An aspartate, set in a helix beside a run of hydrophobic loop residues, distinguished the binding site on the target, a lipocalin-like domain-containing protein from Rufibacter.

Target sequence: MKNLSSLFLLLCSMLSFTACSSDDEDDNAAAHLVNKKWQLAEAKVTSPLPIDFYEDLTTCEKDNTLEFKDNNILLLDEGPSKCNPDDAQQEQGAWSISGTTLTLSGVDLGLPISEIKLTVTESSATTLKGTFQETYQGTPVKGKVALKAL

Starting minibinder, 71 residues: QQQQQQRRLRRRRRRARAKRAKPRSYKAQNKLRMLDRLLDQVEDYIDQNGGGGEYEAFLAILEDLLERVLQ

Predicted complex (target, then binder):
């Protein structure tokens, strides 16, 4: 009844898609990000001068967590150690991925910027790494951001 | 002469930053502390090594970020 050739072609197509998806690992970053908690692990400028923002964060800022929701909602939780007990325990912002670009906005990570646009360079179950480059008046500013899964 | 005048202007701005009133928010205070350190580092680098156009532009970027935090 069923043709063995048709079943074999279907199976090969499925295996082929899986192999092709491995070649585009950056396209899987959303799958790694969603439905788990993350923390900032690195934030620095590398050009024109090396500046380490992460080392300047306080301990209570470093324990903030990020959760990437399926509907592009980004939740920031202040964690167990709030810097100011009067601050909200959670903030809600947004995240998106377009190609290799991850954009985070609407939450205060303690960095002096309101929106973070990263080119994702590594995405796994435990780690997300990206680079940024912004140009101001002809001058490029470059750096790195890393997140770790909890 | 021009370099020395630029150095005096940077030091004057640095002193003005040190006298600025603190914002109420702890998150804003932490961002100002971070930006003040970064501005000092960039200013010190320029004073020691001479300013290129890109380093002066980076200083301007950091000053713009500081102004946005004060809003």
């Amino acid at each position: 009844m069923k043709n063995l050739s048709s079943l074999f072609l279907l199976l090969c197509s499925m295996l082929s898609f899986t192999a092709c998806s491995s070649d585009d690992e950056d396209d899987n970053a959303a799958a790694h990000l969603v439905n788990k908690k993350w923390q900032l692990a690195e934030a620095k400028v590398t050009s024109p001068l090396p500046i380490d923002f992460y080392e300047d964060l306080t301990t209570c800022e470093k324990d903030n967590t990020l959760e990437f929701k399926d509907n592009n909602i980004l939740l920031l939780d202040e964690g167990p150690s709030k810097c100011n007990p009067d601050d909200a325990q959670q903030e809600q912002g947004a995240w998106s991925i377009s190609g290799t670009t991850l954009t985070l906005s609407g939450v205060d990570l303690g960095l002096p910027i309101s929106e973070i646009k990263l080119t994702v360079t590594e995405s796994s179950a435990t780690t997300l790494k990206g680079t940024f480059q912004e140009t101001y008046q002809g001058t490029p500013v470059k750096g790195k951001v890393a997140l770790k899964a909890l | 002469q021009q370099q020395q005048q630029q150095r005096r202007l940077r030091r004057r701005r640095r002193r003005a930053r040190a006298k600025r009133a603190k914002p109420r928010s702890y998150k804003a205070q932490n961002k100002l502390r971070m930006l003040d350190r970064l501005l000092d580092q960039v200013e010190d680098y320029i004073d020691q090594n001479g300013g290129g156009g890109e380093y002066e532009a980076f200083l301007a970027i950091l000053e713009d970020l500081l102004e946005r935090v004060l809003q």

All structures and changes in binding were computed, not measured. The binder met the target through helices 2 and 3. Each mutant was built on the running best, initially the starting design, and compared with it.

## Mutant 1

Arg33Lys/Met34Trp/Glu54Ser altered a hydrogen bond donor to the target's Asp56 backbone, a methionine against its Phe53, Asp56 and Pro112, and a glutamate against its Pro48. Predicted binding moved downward. No reliable pose emerged; the bulky tryptophan may have fitted poorly.

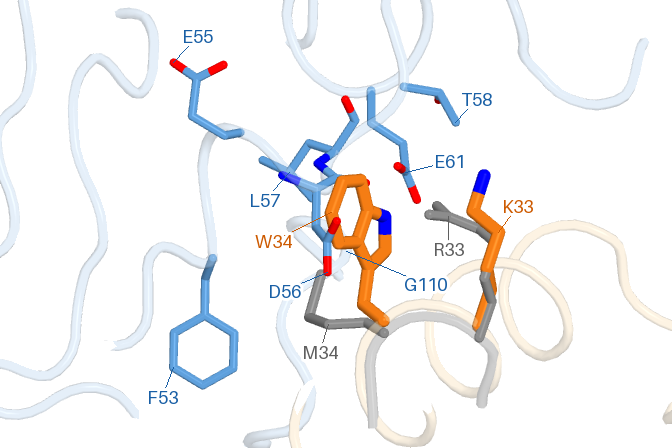
Met34Trp and Arg33Lys overlaid on the earlier pose, with old side chains gray, new ones orange, and target residues including Phe53 and Asp56 blue. Throughout, dashed lines are the polar contacts of just the one model drawn; the text counts only contacts that most of the models share.

## Mutant 2

Lys27Arg/Arg37Gln/Leu65Lys changed two salt-bridging residues on helix 2: Lys27 paired with target Glu78 and Glu91, and Arg37 with target Asp56. On helix 3, Leu65 touched target Ile113. Of the two designs, the running best was by far the better predicted binder. The mutant could not be placed confidently, perhaps because a salt bridge was removed or a charge met hydrophobic surface.

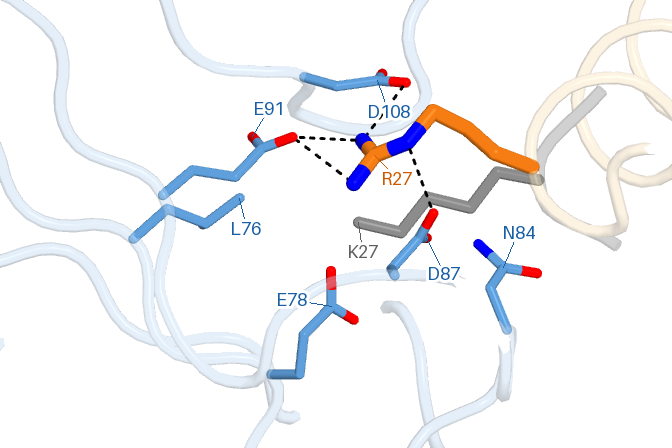
Lys27Arg near target Glu78, Asp87 and Glu91.

## Mutant 3

Arg37Ile/Leu38Phe/Leu65Tyr replaced the partner of target Asp56, a leucine against target Ile51 and Phe53, and another against target Ile113. Predicted affinity was greatly reduced. The pose was uncertain; lost charge pairing and aromatic crowding were both plausible causes.

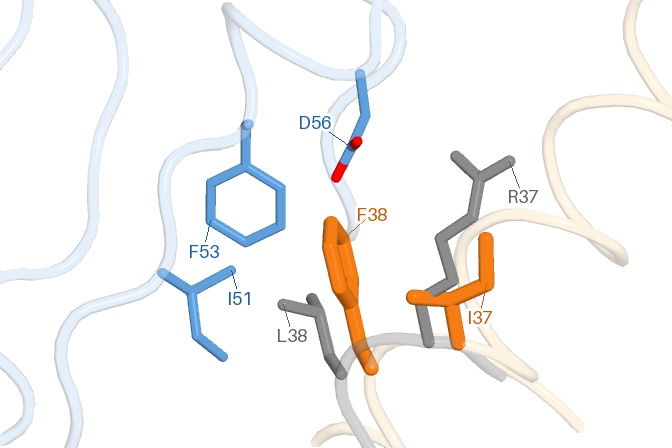
Leu38Phe and Arg37Ile near target Ile51, Phe53 and Asp56.

## Mutant 4

Tyr26Leu/Glu54Pro/Ile61Val changed residues touching target Asn84, Pro48 and Tyr136, respectively. The mutant was predicted to bind about as well as before and was not kept. Leu26 met target Cys83, Pro54 grazed target Thr139, and Val61 stayed against target Tyr136, suggesting some tolerance at these positions.

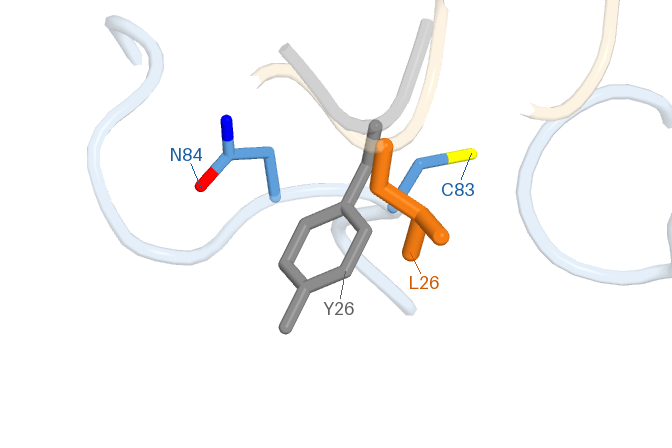
Tyr26Leu beside target Cys83 and Asn84.

## Mutant 5

Ile61Leu/Leu62Tyr/Leu65Met lay on helix 3, where Ile61 touched target Tyr136, Leu62 had no lasting partner, and Leu65 touched target Ile113. Modelled binding moved upward, making this the running best. Leu61 kept its predecessor's contact and Tyr62 found no steady one, while Met65 reached target Phe53 and Pro112. Flexible methionine may have suited that hydrophobic patch, although contacts also shifted elsewhere.

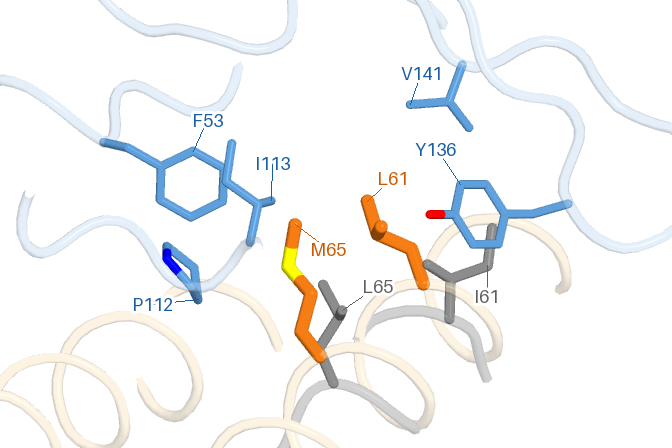
Leu65Met and Ile61Leu among target Phe53, Pro112 and Tyr136.

## Mutant 6

Arg37Glu/Glu54Ala/Asp64Glu reversed the charge facing target Asp56, trimmed a side chain against target Pro48, and lengthened one grazing target Tyr136. The better predicted binder was the running best, by a wide margin. No dependable pose was found, and repulsion between binder Glu37 and target Asp56 was a likely contributor.

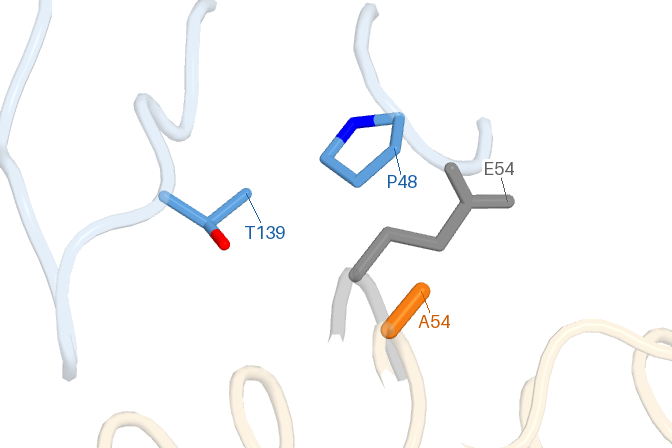
Glu54Ala overlaid on the earlier pose, near target Pro48 and Thr139.

## Mutant 7

Leu38Asn/Val42Ile/Ala60Asn changed a leucine against target Ile51, a valine just reaching target Leu49, and an alanine against target Tyr136 and Gln137. Computed affinity improved, and all three mutations were carried forward. Asn38 still touched target Ile51, Ile42 lay against target Leu49 and Ile51, and Asn60 hydrogen-bonded to target Gln137. Fuller hydrophobic packing, the pairing of amides, or both probably helped.

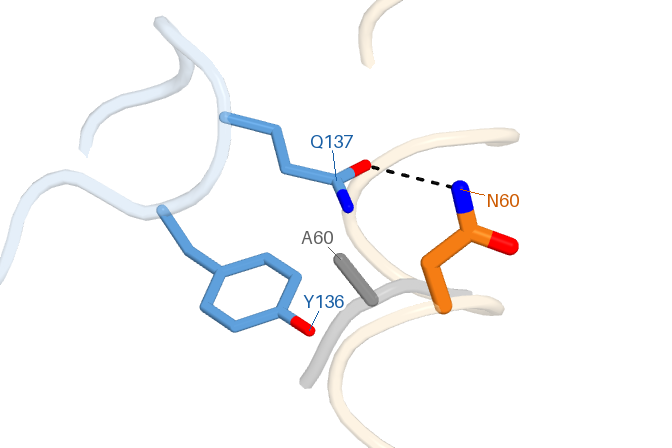
Ala60Asn beside target Tyr136 and Gln137.

## Mutant 8

Asn38Tyr/Leu61Val/Met65Phe altered the contacts with target Ile51, with Tyr136 and Val141, and with Pro112, respectively. The mutations were predicted to make the design bind worse. Yet Tyr38 added target Leu49, Val61 shifted toward target Pro48 and Thr139, and Phe65 spread across a broad hydrophobic patch. Binder Tyr55 lost target Pro48 and Leu49, so accommodating the rings may have cost packing elsewhere.

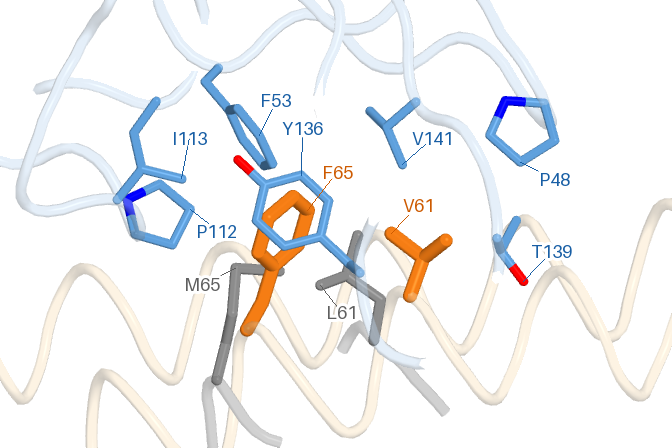
Met65Phe and Leu61Val among target Phe53, Pro112, Tyr136 and Val141.

## Mutant 9

Lys27Gln/Lys31Asn/Arg37Gln neutralized the helix 2 residues salt-bridged to target Glu91, Asp108 and Asp56. Predicted binding fell steeply. The complex had no trustworthy pose, presumably because neutral amides could not replace positive charges against this acidic surface.

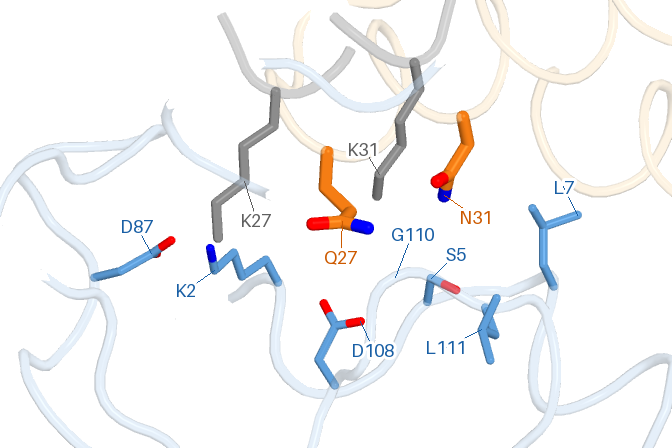
Lys27Gln and Lys31Asn with target Asp87, Asp108 and Gly110.

## Mutant 10

In Tyr26Glu/Lys31Arg/Ile42Val, the tyrosine had touched target Cys83 and Asn84, the lysine had paired with target Asp108, and the isoleucine had covered target Leu49 and Ile51. The running best was the much stronger predicted binder. Placement of the mutant was uncertain. Since earlier designs had accommodated Val42, the added acid or bulkier arginine seemed the likelier cause.

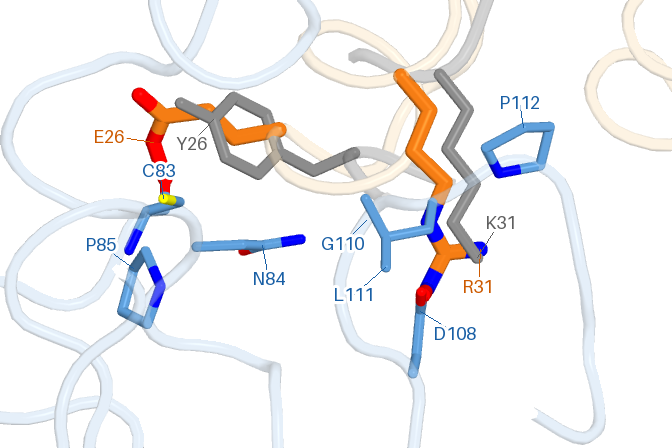
Lys31Arg and Tyr26Glu near target Cys83, Asn84 and Asp108.

## Mutant 11

Leu35Trp/Arg37Ala/Gly53Ala enlarged a residue against target Pro112, truncated the partner of target Asp56, and added a methyl near target Thr139. Expected affinity dropped sharply. No convincing pose remained, consistent with a need for the salt bridge, though tryptophan could also have clashed.

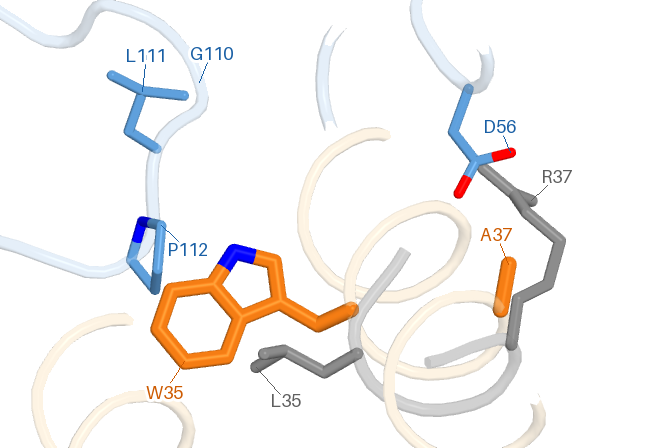
Leu35Trp and Arg37Ala near target Asp56 and Pro112.

## Mutant 12

Arg37Tyr/Ala57Thr/Asp64Leu replaced the arginine at target Asp56, an alanine brushing target Tyr136, Gln137 and Thr139, and an aspartate hydrogen-bonded to that tyrosine. The mutant was predicted to bind far worse. Its pose was unresolved, plausibly because both helices had given up polar interactions.

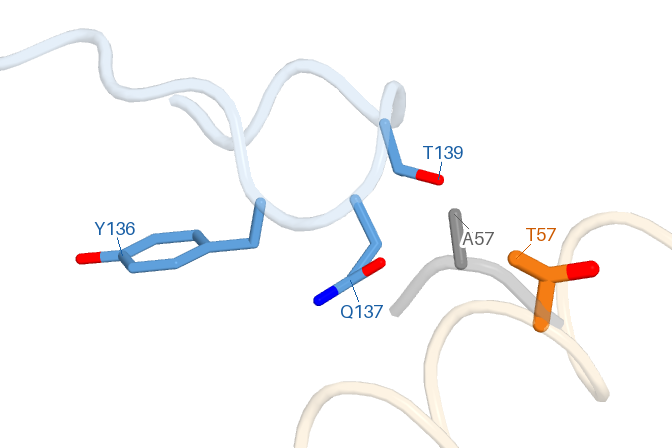
Ala57Thr beside target Tyr136, Gln137 and Thr139.

## Mutant 13

Tyr26Gln/Glu63Asp/Asp64Glu changed the ring against target Cys83 and Asn84, a glutamate without a stable partner, and the hydrogen bond acceptor for target Tyr136. Modelled binding rose, and this became the running best. Gln26 only skimmed the target and Asp63 remained unengaged, but Glu64 both hydrogen-bonded to target Tyr136 and rested against it. Its longer reach may have contributed.

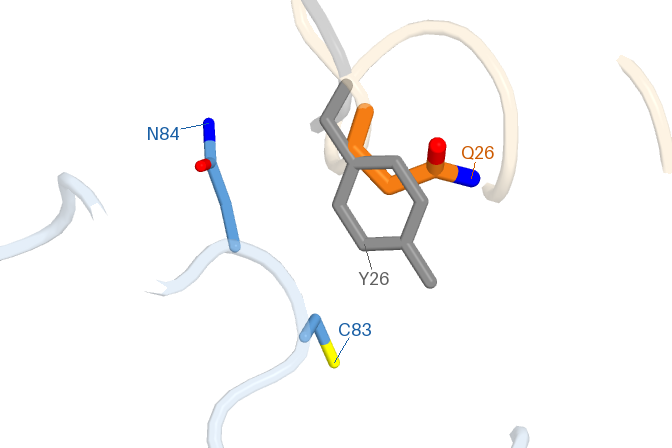
Tyr26Gln beside target Cys83 and Asn84.

## Mutant 14

Arg37Asn/Glu54Leu/Asn60Thr replaced the partners of target Asp56, Thr139 and Gln137. Between mutant and running best, the prediction strongly favored the running best. No pose was credible; the shorter side chains at binder positions 37 and 60 probably could not sustain the original polar contacts.

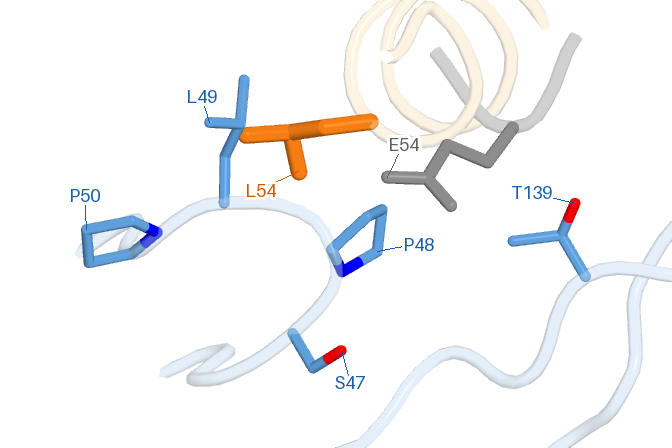
Glu54Leu overlaid on the earlier pose, near target Pro48 and Thr139.

## Mutant 15

Tyr45Ser/Tyr55Met/Phe58Val exchanged aromatic rings that together covered target Val45, Pro48, Leu49, Ile51 and Val141. Predicted affinity was much reduced. Ser45 and Met55 made no persistent contact, and Val58 retained only target Pro48. This hydrophobic surface apparently needed broader side chains.

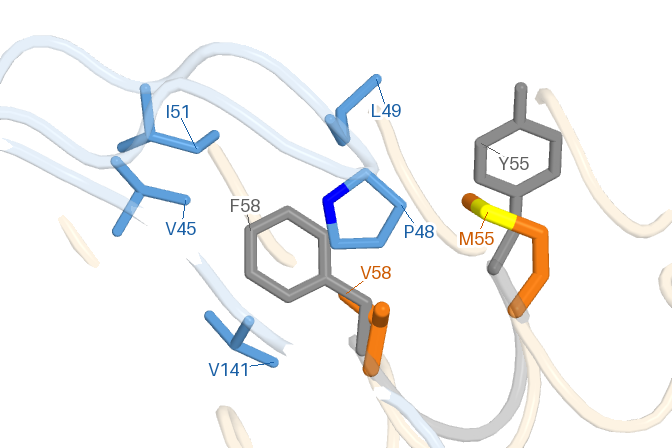
Phe58Val and Tyr55Met among target Val45, Pro48, Leu49, Ile51 and Val141.

## Mutant 16

In Gln29Lys/Gln41Val/Leu66Ile, only Gln41 had a steady partner, target Ile51. The mutations were predicted to make the design bind better and were kept. Val41 held the same contact, while Lys29 and Ile66 made no lasting ones. Nonpolar valine may have suited the isoleucine, but the contacts alone did not explain the gain.

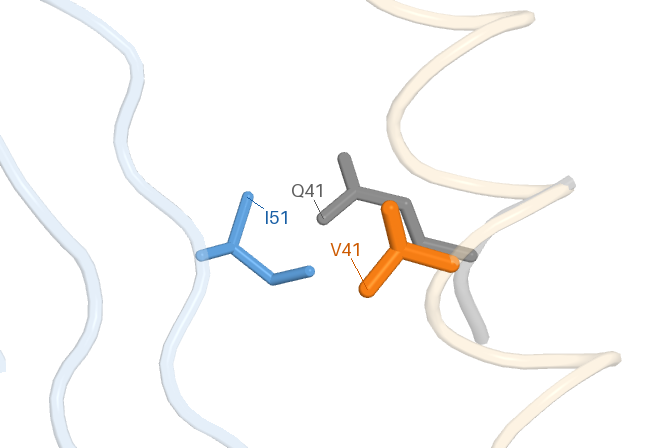
Gln41Val beside target Ile51.

## What the target favored

Mutant 16 was the overall best, predicted to bind far better than the start, and combined the mutations of mutants 5, 7, 13 and 16.

Final sequence: QQQQQQRRLRRRRRRARAKRAKPRSQKAKNKLRMLDRNLDVIEDYIDQNGGGGEYEAFLNLYDEMIERVLQ

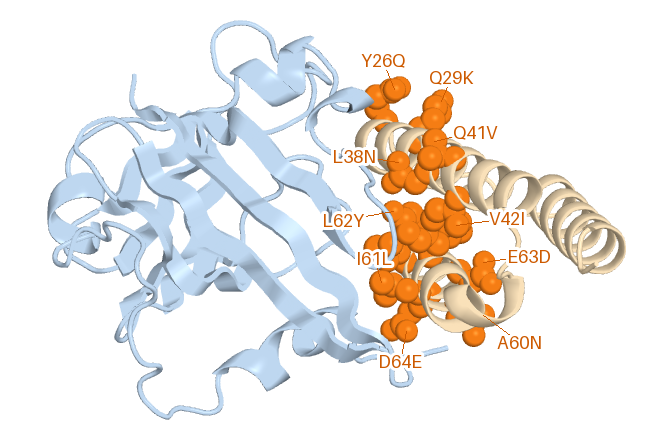
The final complex, with the target pale blue, the binder pale orange, and side chains differing from the start as orange spheres.

The predictions favored positive charge along binder helix 2: Lys27 facing target Glu78, Asp87 and Glu91, Lys31 facing target Asp108, and Arg37 facing target Asp56. Every mutant lacking Arg37 fared far worse, although none changed it alone.

They also favored aromatic rings at binder positions 45, 55 and 58, around the target's Pro48 to Ile51 loop, and moderately sized hydrophobic side chains at 34, 35, 41, 42, 61 and 65. Binder Asn38, Asn60 and Glu64 supplied hydrogen bonds to target Asp56, Gln137 and Tyr136, respectively.

Judged from combined mutations, the predictions argued against neutralizing or reversing the positive charges, stripping away the aromatic cluster, or introducing large rings at binder positions 34, 35, 38 and 65.